Client: The target is a PSMD12/CSN4-like N-terminal domain-containing protein from Triticinae, possibly one domain of it: MLSGIGLDSEIKMLDDTNKLSKCVQIARLYLEDDDAVNAEAFINKASFLVTNSNQEVLNLQYKVCYGRILDLKSCTSILCYLSN

The starting antibody Fv, numbered sequentially along each chain, is: VH: QVQLLESGGKLVKPGGSLRLSCAASGFTFSNHNMIWIRQAPGKGLEWISYIYALTGRPIYADSLMGRFTISRDNAKNSLYLQMNSLRTEDTAVYYCARDPITPFLDDDDDGRYSHWGQGTLVTVSS VL: DIVMTQSPLSLPVTPGEPASISCRSSQSLLDSDGFILVEWYLQKPGQSPQLLIYLVSERASGVPDRFSGSGSGTDFTLKISRVEAEDAGVYYCMQRSDYPPTFGGGTKVEIK

Backbone model:
């Protein structure tokens, strides 16, 4: 029987990490369908997982997720592809 | 210091047009979704329009019936609202606000919807 | 559009006593991704609104811990454990779980 604060905080952090990973997956699927609007909507929703109380841990995870969505967005346009 | 400064509010007649501006400084404007919110005198807050940072896609409240156009110019750190076919019920103080995409990412990001402009008054009256 | 109904419309409070403001949505705000995006704002007299609470219960930067938010589904509450004079103003809830974002009608907190 561990402290509720310590164990509950670790379980919540892992759950939030999994939700961030799902955001990348969902945003990627929308970008593959050329639906940048819904991809951006999921990015904005995911930003709420990074709060004042957890930013030191989750901010790096969010940056990684956000960076991957930017990379996918940059490369899904035929104009982006043709310019290279 | 983060600053948002609305301008362009004035008295206009019904059926007229008006363009509002929101000048932004002290933060990376291109990393923020931007919002227009209005408040009729003595009334509550009404969300009216949103523009995404990454796609630039606008979203409007249905009550606007296609009369308003939100836009942004990232090179000028500016947000705009073009208002057409103005009606007396559009009389309000218009606020701009920012919505960060990457909260806490760099020094100019201090959280959610914590920063609003002071507002600009639009009066629609004959 | 989702209607946010606040109660009470007016709330006179004695300094040092608690206050509670209710906000009810016309439909559940829990979306299929498990997010409930509810925020609380305070507009002091003559000022722009300021954010107090986001994500139902997270305090914005610089907001005193006497402010707390809670709720789920359709029922949301802002509590002030000990009201101070600078807490006077109109409080608004807002949902951004579904488009368009919508505000409650406001609750005017007055210091007696």
């Amino acid at each position: 029987m561990l402290s509720g604060i310590g164990l509950d905080s670790e379980i919540k952090m892992l759950d939030d990490t999994n939700k961030l990973s799902k955001c990348v997956q969902i945003a990627r699927l929308y970008l593959e369908d050329d639906d940048a609007v819904n991809a951006e909507a999921f990015i904005n929703k995911a930003s709420f997982l990074v709060t004042n109380s957890n930013q030191e841990v989750l901010n790096l995870q969010y940056k990684v997720c956000y960076g991957r969505i930017l990379d996918l967005k940059s490369c899904t346009s035929i104009l982006c592809y043709l310019s290279n | 210091q983060v600053q948002l400064l609305e301008s362009g509010g004035k008295l206009v007649k019904p059926g007229g047009s008006l363009r509002l501006s929101c000048a932004a400084s002290g933060f990376t404007f291109s990393n923020h979704n931007m919002i227009w919110i209005r408040q009729a005198p003595g009334k509550g807050l009404e969300w009216i329009s949103y523009i995404y940072a990454l796609t630039g896609r606008p979203i409007y409240a249905d009550s606007l019936m296609g009369r308003f156009t939100i836009s942004r110019d990232n090179a000028k750190n500016s947000l705009y609202l073009q208002m057409n076919s103005l009606r007396t019920e559009d009389t309000a103080v218009y606020y701009c606000a920012r919505d960060p995409i990457t909260p806490f990412l760099d020094d100019d990001d201090d959280g959610r919807y914590s920063h609003w402009g002071q507002g600009t008054l639009v009066t629609v009256s004959s | 559009d989702i209607v946010m109904t606040q109660s009470p419309l007016s709330l006179p409070v004695t300094p040092g006593e608690p206050a509670s403001i209710s906000c009810r949505s016309s439909q559940s705000l829990l979306d299929s991704d498990g997010f409930i995006l509810v925020e609380w704002y305070l507009q002091k007299p003559g000022q722009s609104p300021q954010l107090l609470i986001y994500l139902v219960s997270e305090r914005a930067s610089g907001v005193p811990d006497r402010f707390s938010g809670s709720g789920s589904g359709t029922d949301f509450t802002l509590k002030i454990s000990r009201v101070e004079a600078e807490d006077a103003g109109v409080y608004y809830c807002m949902q951004r779980s579904d488009y368009p974002p919508t505000f409650g009608g406001g609750t005017k907190v007055e210091i007696k």

Consultant: All structures and binding effects here are computed predictions, not measurements.

Client: The first trial changes P to L at light-chain position 101, in CDR-L3, where proline makes no lasting target contact. What happens?

Consultant: The variant is predicted to bind better and becomes the current lead. Leucine makes no lasting contact either, so the contacts don't explain the gain.

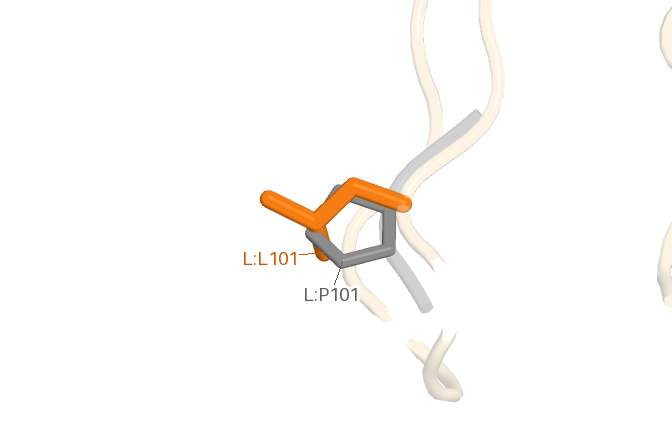
Light-chain P to L at position 101, with the old side chain gray, the new one orange, and no target residue (blue in other close-ups) near enough to draw. Throughout, dashed lines are the polar contacts of just the one model drawn; some don't hold up in repeat predictions, and the text doesn't count them.

Client: What about G to V at light-chain position 34? This CDR-L1 glycine's backbone hydrogen-bonds to target K19.

Consultant: It is a far poorer predicted binder, with no reliable placement on the target. Branched valine may crowd the site or resist a backbone shape that glycine allows.

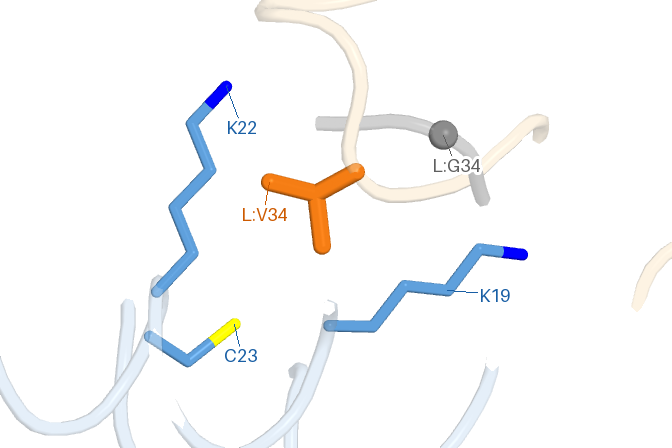
Light-chain G to V at position 34, with target K19, K22 and C23.

Client: Next door, light-chain F35 lies against target K19, C23, K45 and L49. And F to Q there?

Consultant: That falls far behind in the prediction, and no dependable pose emerges. Polar glutamine probably cannot replace a ring resting on leucine, cysteine and the lysines' greasy stems.

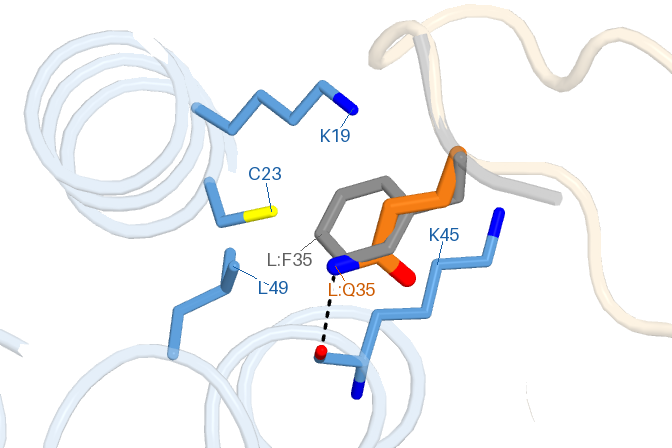
Light-chain F to Q at position 35, with target K19, C23, K45 and L49.

Client: Now F to Y at that same position, plus L to F at heavy-chain position 54. That CDR-H2 leucine touches target E40, Y66, I69 and L70, and its backbone hydrogen-bonds to E40 and K73.

Consultant: The pair is predicted to bind far worse, and its placement is uncertain. Both changes add bulk at possibly snug sites, but neither can be blamed alone.

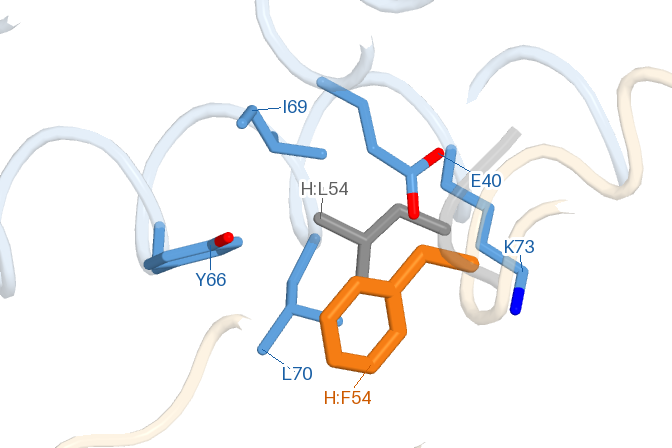
Heavy-chain L to F at position 54, with target E40, Y66, I69, L70 and K73.

Client: Take F to L at heavy-chain position 104, in CDR-H3, with G to Y at light-chain position 34. The phenylalanine grazes target Y66; the glycine bonds to target K19.

Consultant: This is a poorer predicted binder than the current lead. Leucine brushes target Y62, and tyrosine rests on target K19 and K22 without the backbone bond. Light-chain S32 loses its hydrogen bond to target K22, and light-chain L37 leaves target F48. Replacing glycine may again disturb CDR-L1.

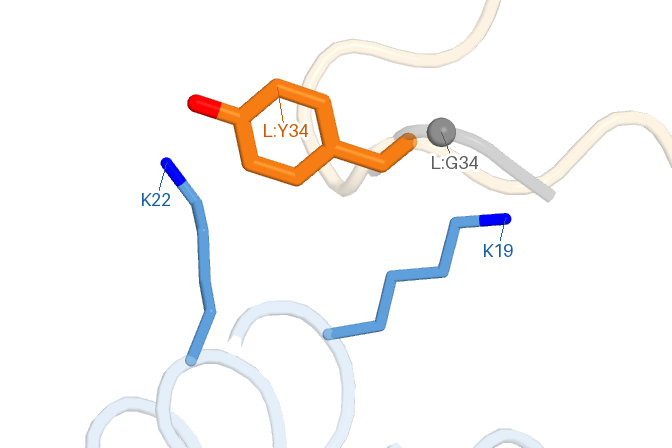
Light-chain G to Y at position 34, with target K19 and K22.

Client: How about L to V at heavy-chain position 105 and L to D at light-chain position 55? The first leucine, in CDR-H3, contacts target V50, Y62 and K63; the second, in CDR-L2, contacts target F48.

Consultant: Together they come out ahead in the prediction, and both enter the current lead. Valine keeps V50 and Y62, aspartate only skims F48, and light-chain L37 loses F48. Those thinner contacts don't account for the improvement, and neither change is isolated.

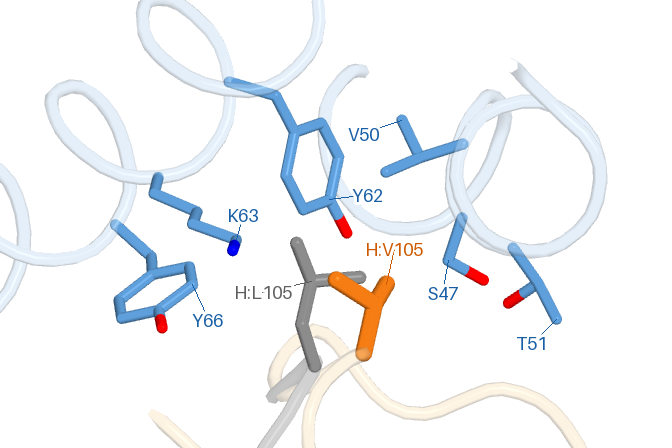
Heavy-chain L to V at position 105, with target S47, V50, T51, Y62, K63 and Y66.

Client: What does L to N do at heavy-chain position 54, where leucine sits among target E40, Y66, I69 and L70?

Consultant: It is about level in the prediction, and the current lead stays. The pose differs, though, with asparagine just grazing target L14 and T17, so this does not show that the original site accepts a polar residue.

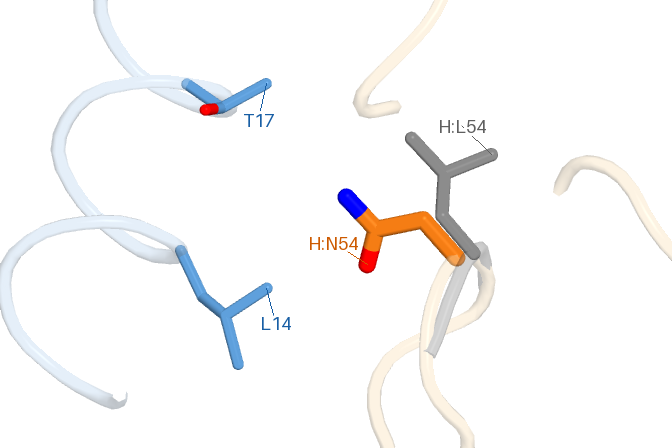
Heavy-chain L to N at position 54, with target L14 and T17.

Client: Consider I to T at heavy-chain position 101 with D to Y at light-chain position 31. The CDR-H3 isoleucine leans on target N44 and F48; the CDR-L1 aspartate forms a salt bridge with target K45.

Consultant: The result is a much poorer predicted binder, without a trustworthy pose. Losing hydrophobic surface, the charge pair, or both could be responsible.

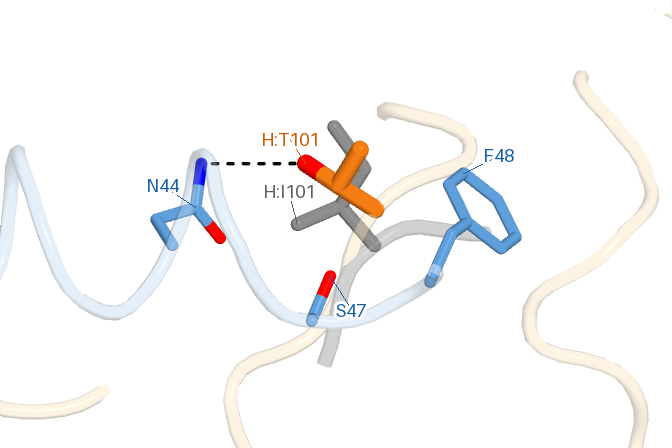
Heavy-chain I to T at position 101, with target N44, S47 and F48.

Client: And R to K at heavy-chain position 57 with D to Y at light-chain position 33? The CDR-H2 arginine touches target V37, while the CDR-L1 aspartate makes salt bridges with target K22 and K45.

Consultant: This pair is predicted to bind better and joins the current lead. Lysine keeps V37, while tyrosine lies against target K22, I26 and F42. Covering that hydrophobic patch may outweigh the lost salt bridges, although the lysine could also contribute.

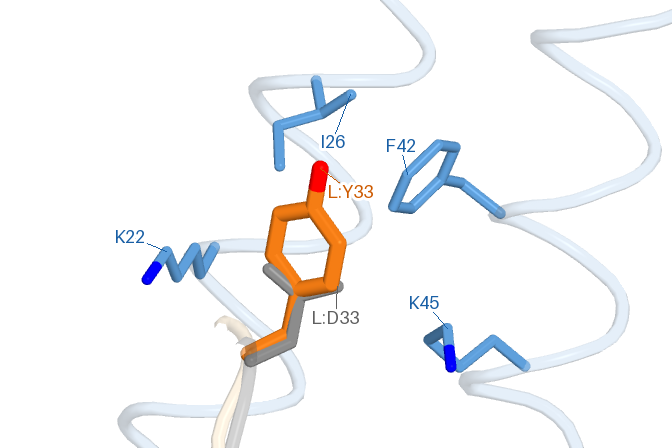
Light-chain D to Y at position 33, with target K22, I26, F42 and K45.

Client: What about F to L at heavy-chain position 104 alone? The phenylalanine still only grazes target Y66.

Consultant: Predicted binding is essentially unchanged, so the current lead keeps phenylalanine. Leucine settles against Y66, suggesting that either hydrophobic residue serves. That points to light-chain position 34 for the earlier pair's setback, though the lead has since changed.

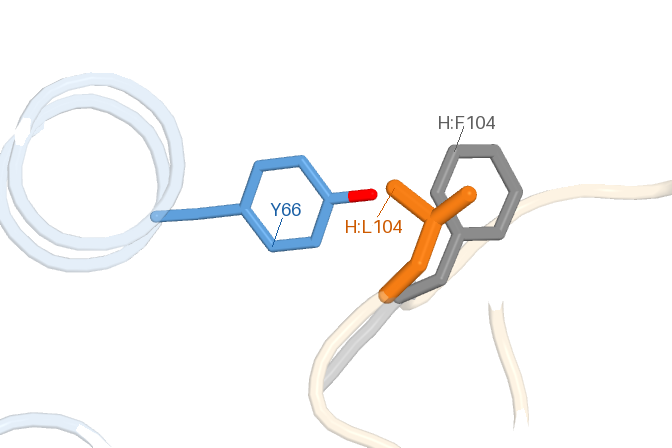
Heavy-chain F to L at position 104, with target Y66.

Client: Next come G to P at heavy-chain position 56 and F to P at light-chain position 35. The CDR-H2 glycine brushes target E40; the phenylalanine covers target K19, C23, K45 and L49.

Consultant: They come out far behind in the prediction. The pose shifts, leaving the heavy-chain proline without lasting contact and the light-chain proline on target A41 and F42. Heavy-chain T55 stops nestling against target E40, and light-chain D31 loses its bridge to target K45. Either rigid proline could distort its loop, and the lost ring probably matters.

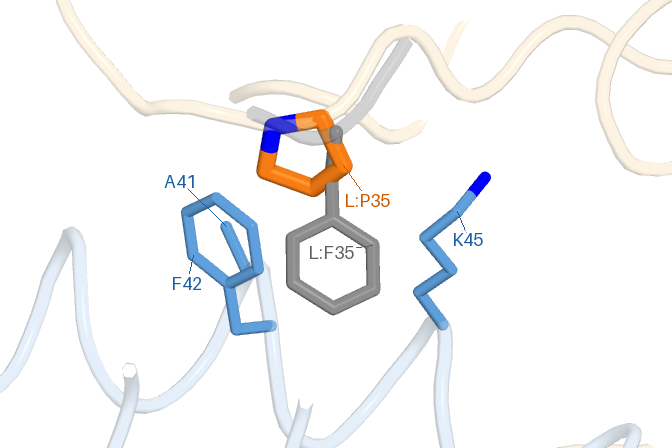
Light-chain F to P at position 35, with target A41, F42 and K45.

Client: Suppose the heavy chain takes G to E at position 56 and K to S at position 57, which respectively skim target E40 and touch target V37.

Consultant: That is a better predicted binder and becomes the current lead. Glutamate forms a salt bridge with target K73, serine keeps V37, and heavy-chain V105 gains target T51. The new charge pair is a plausible reason, but the changes are not separated.

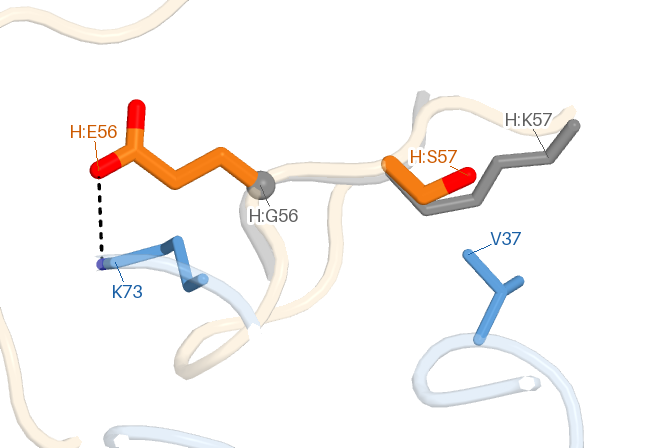
Heavy-chain G to E at position 56 and K to S at position 57, with target V37 and K73.

Client: And I to T at light-chain position 36, a CDR-L1 residue with no persistent target contact?

Consultant: The prediction is about even, and isoleucine stays. Threonine also makes no lasting contact, which may explain the tolerance, although heavy-chain L54 loses its backbone bond to target K73.

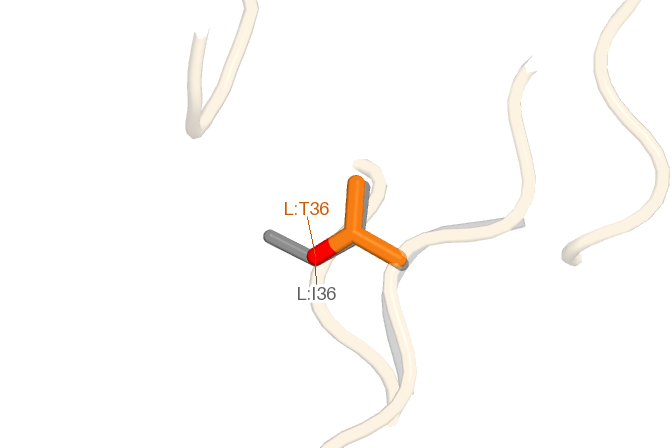
Light-chain I to T at position 36, with no target residue near enough to draw.

Client: What of T to A at heavy-chain position 55 with Y to V at light-chain position 54? The CDR-H2 threonine touches target A36, V37 and E40, hydrogen-bonding to E40 through both backbone and side chain. The framework tyrosine rests on target F48.

Consultant: This variant is predicted to bind worse. Alanine retains A36, V37 and the backbone bond but has no hydroxyl for E40. Valine loses F48, and heavy-chain L54 loses its bond to target K73. The missing hydroxyl or aromatic contact could each be costly.

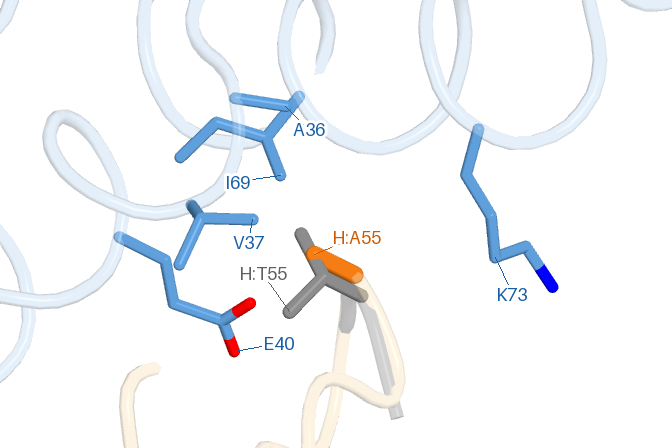
Heavy-chain T to A at position 55, with target A36, V37, E40, I69 and K73.

Client: How does P to I fare at heavy-chain position 103? This CDR-H3 proline touches target Y66, and its backbone hydrogen-bonds to target Y62.

Consultant: It comes out behind in the prediction. Isoleucine keeps Y66 but loses the Y62 bond. Heavy-chain Y52 gains target N44, while heavy-chain D106 loses its salt bridge with target K63. Proline probably holds the loop in a useful shape.

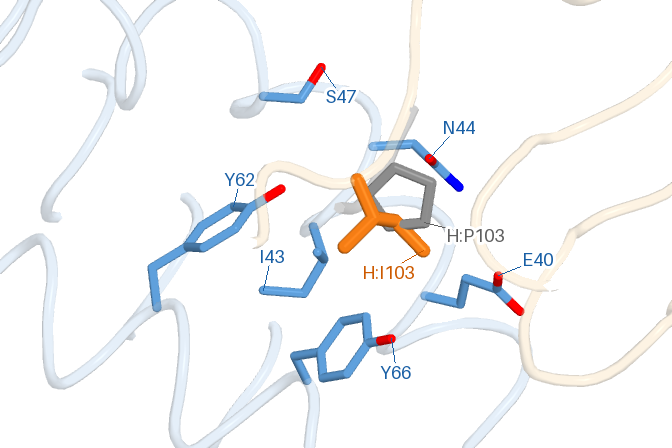
Heavy-chain P to I at position 103, with target E40, I43, N44, S47, Y62 and Y66.

Client: Which design is best overall?

Consultant: The lead from the twelfth trial, predicted to bind far better than the start, with a confidently modelled interface. It carries heavy-chain E56, S57 and V105, and light-chain Y33, D55 and L101: VH: QVQLLESGGKLVKPGGSLRLSCAASGFTFSNHNMIWIRQAPGKGLEWISYIYALTESPIYADSLMGRFTISRDNAKNSLYLQMNSLRTEDTAVYYCARDPITPFVDDDDDGRYSHWGQGTLVTVSS VL: DIVMTQSPLSLPVTPGEPASISCRSSQSLLDSYGFILVEWYLQKPGQSPQLLIYDVSERASGVPDRFSGSGSGTDFTLKISRVEAEDAGVYYCMQRSDYPLTFGGGTKVEIK

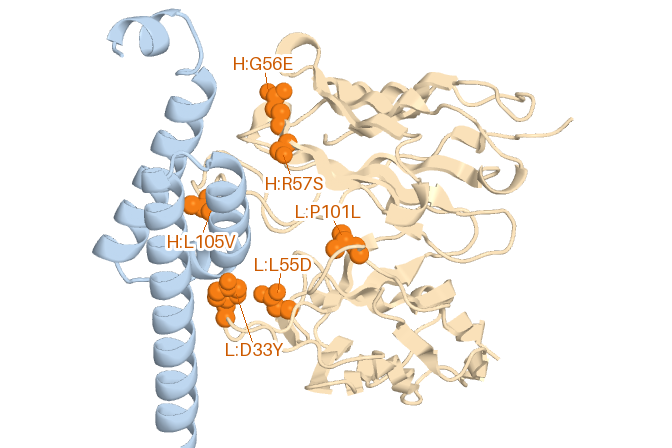
The final complex, target pale blue and binder pale orange, with side chains that differ from the start as orange spheres.

Client: So what does this target want?

Consultant: The predictions favor hydrophobic contact with its helices, flanked by acidic residues facing its lysines. In the light chain, that means glycine at 34, phenylalanine at 35 against target C23 and L49, and probably aromatics at 33 and 54, for target I26 and F42 and for target F48 respectively.

In the heavy chain, they favor proline at 103 and hydrophobic residues at 101, 104 and 105, along target F48, Y66 and V50. Leucine at 54 and threonine's hydroxyl at 55 appear to suit the surface around target E40. Light-chain D31 and heavy-chain E56 and D106 pair with target K45, K73 and K63, respectively.

The clearest things to avoid, by these predictions, are bulk at light-chain 34, a polar replacement for light-chain F35, and losing heavy-chain P103. Advice drawn from paired changes is less certain.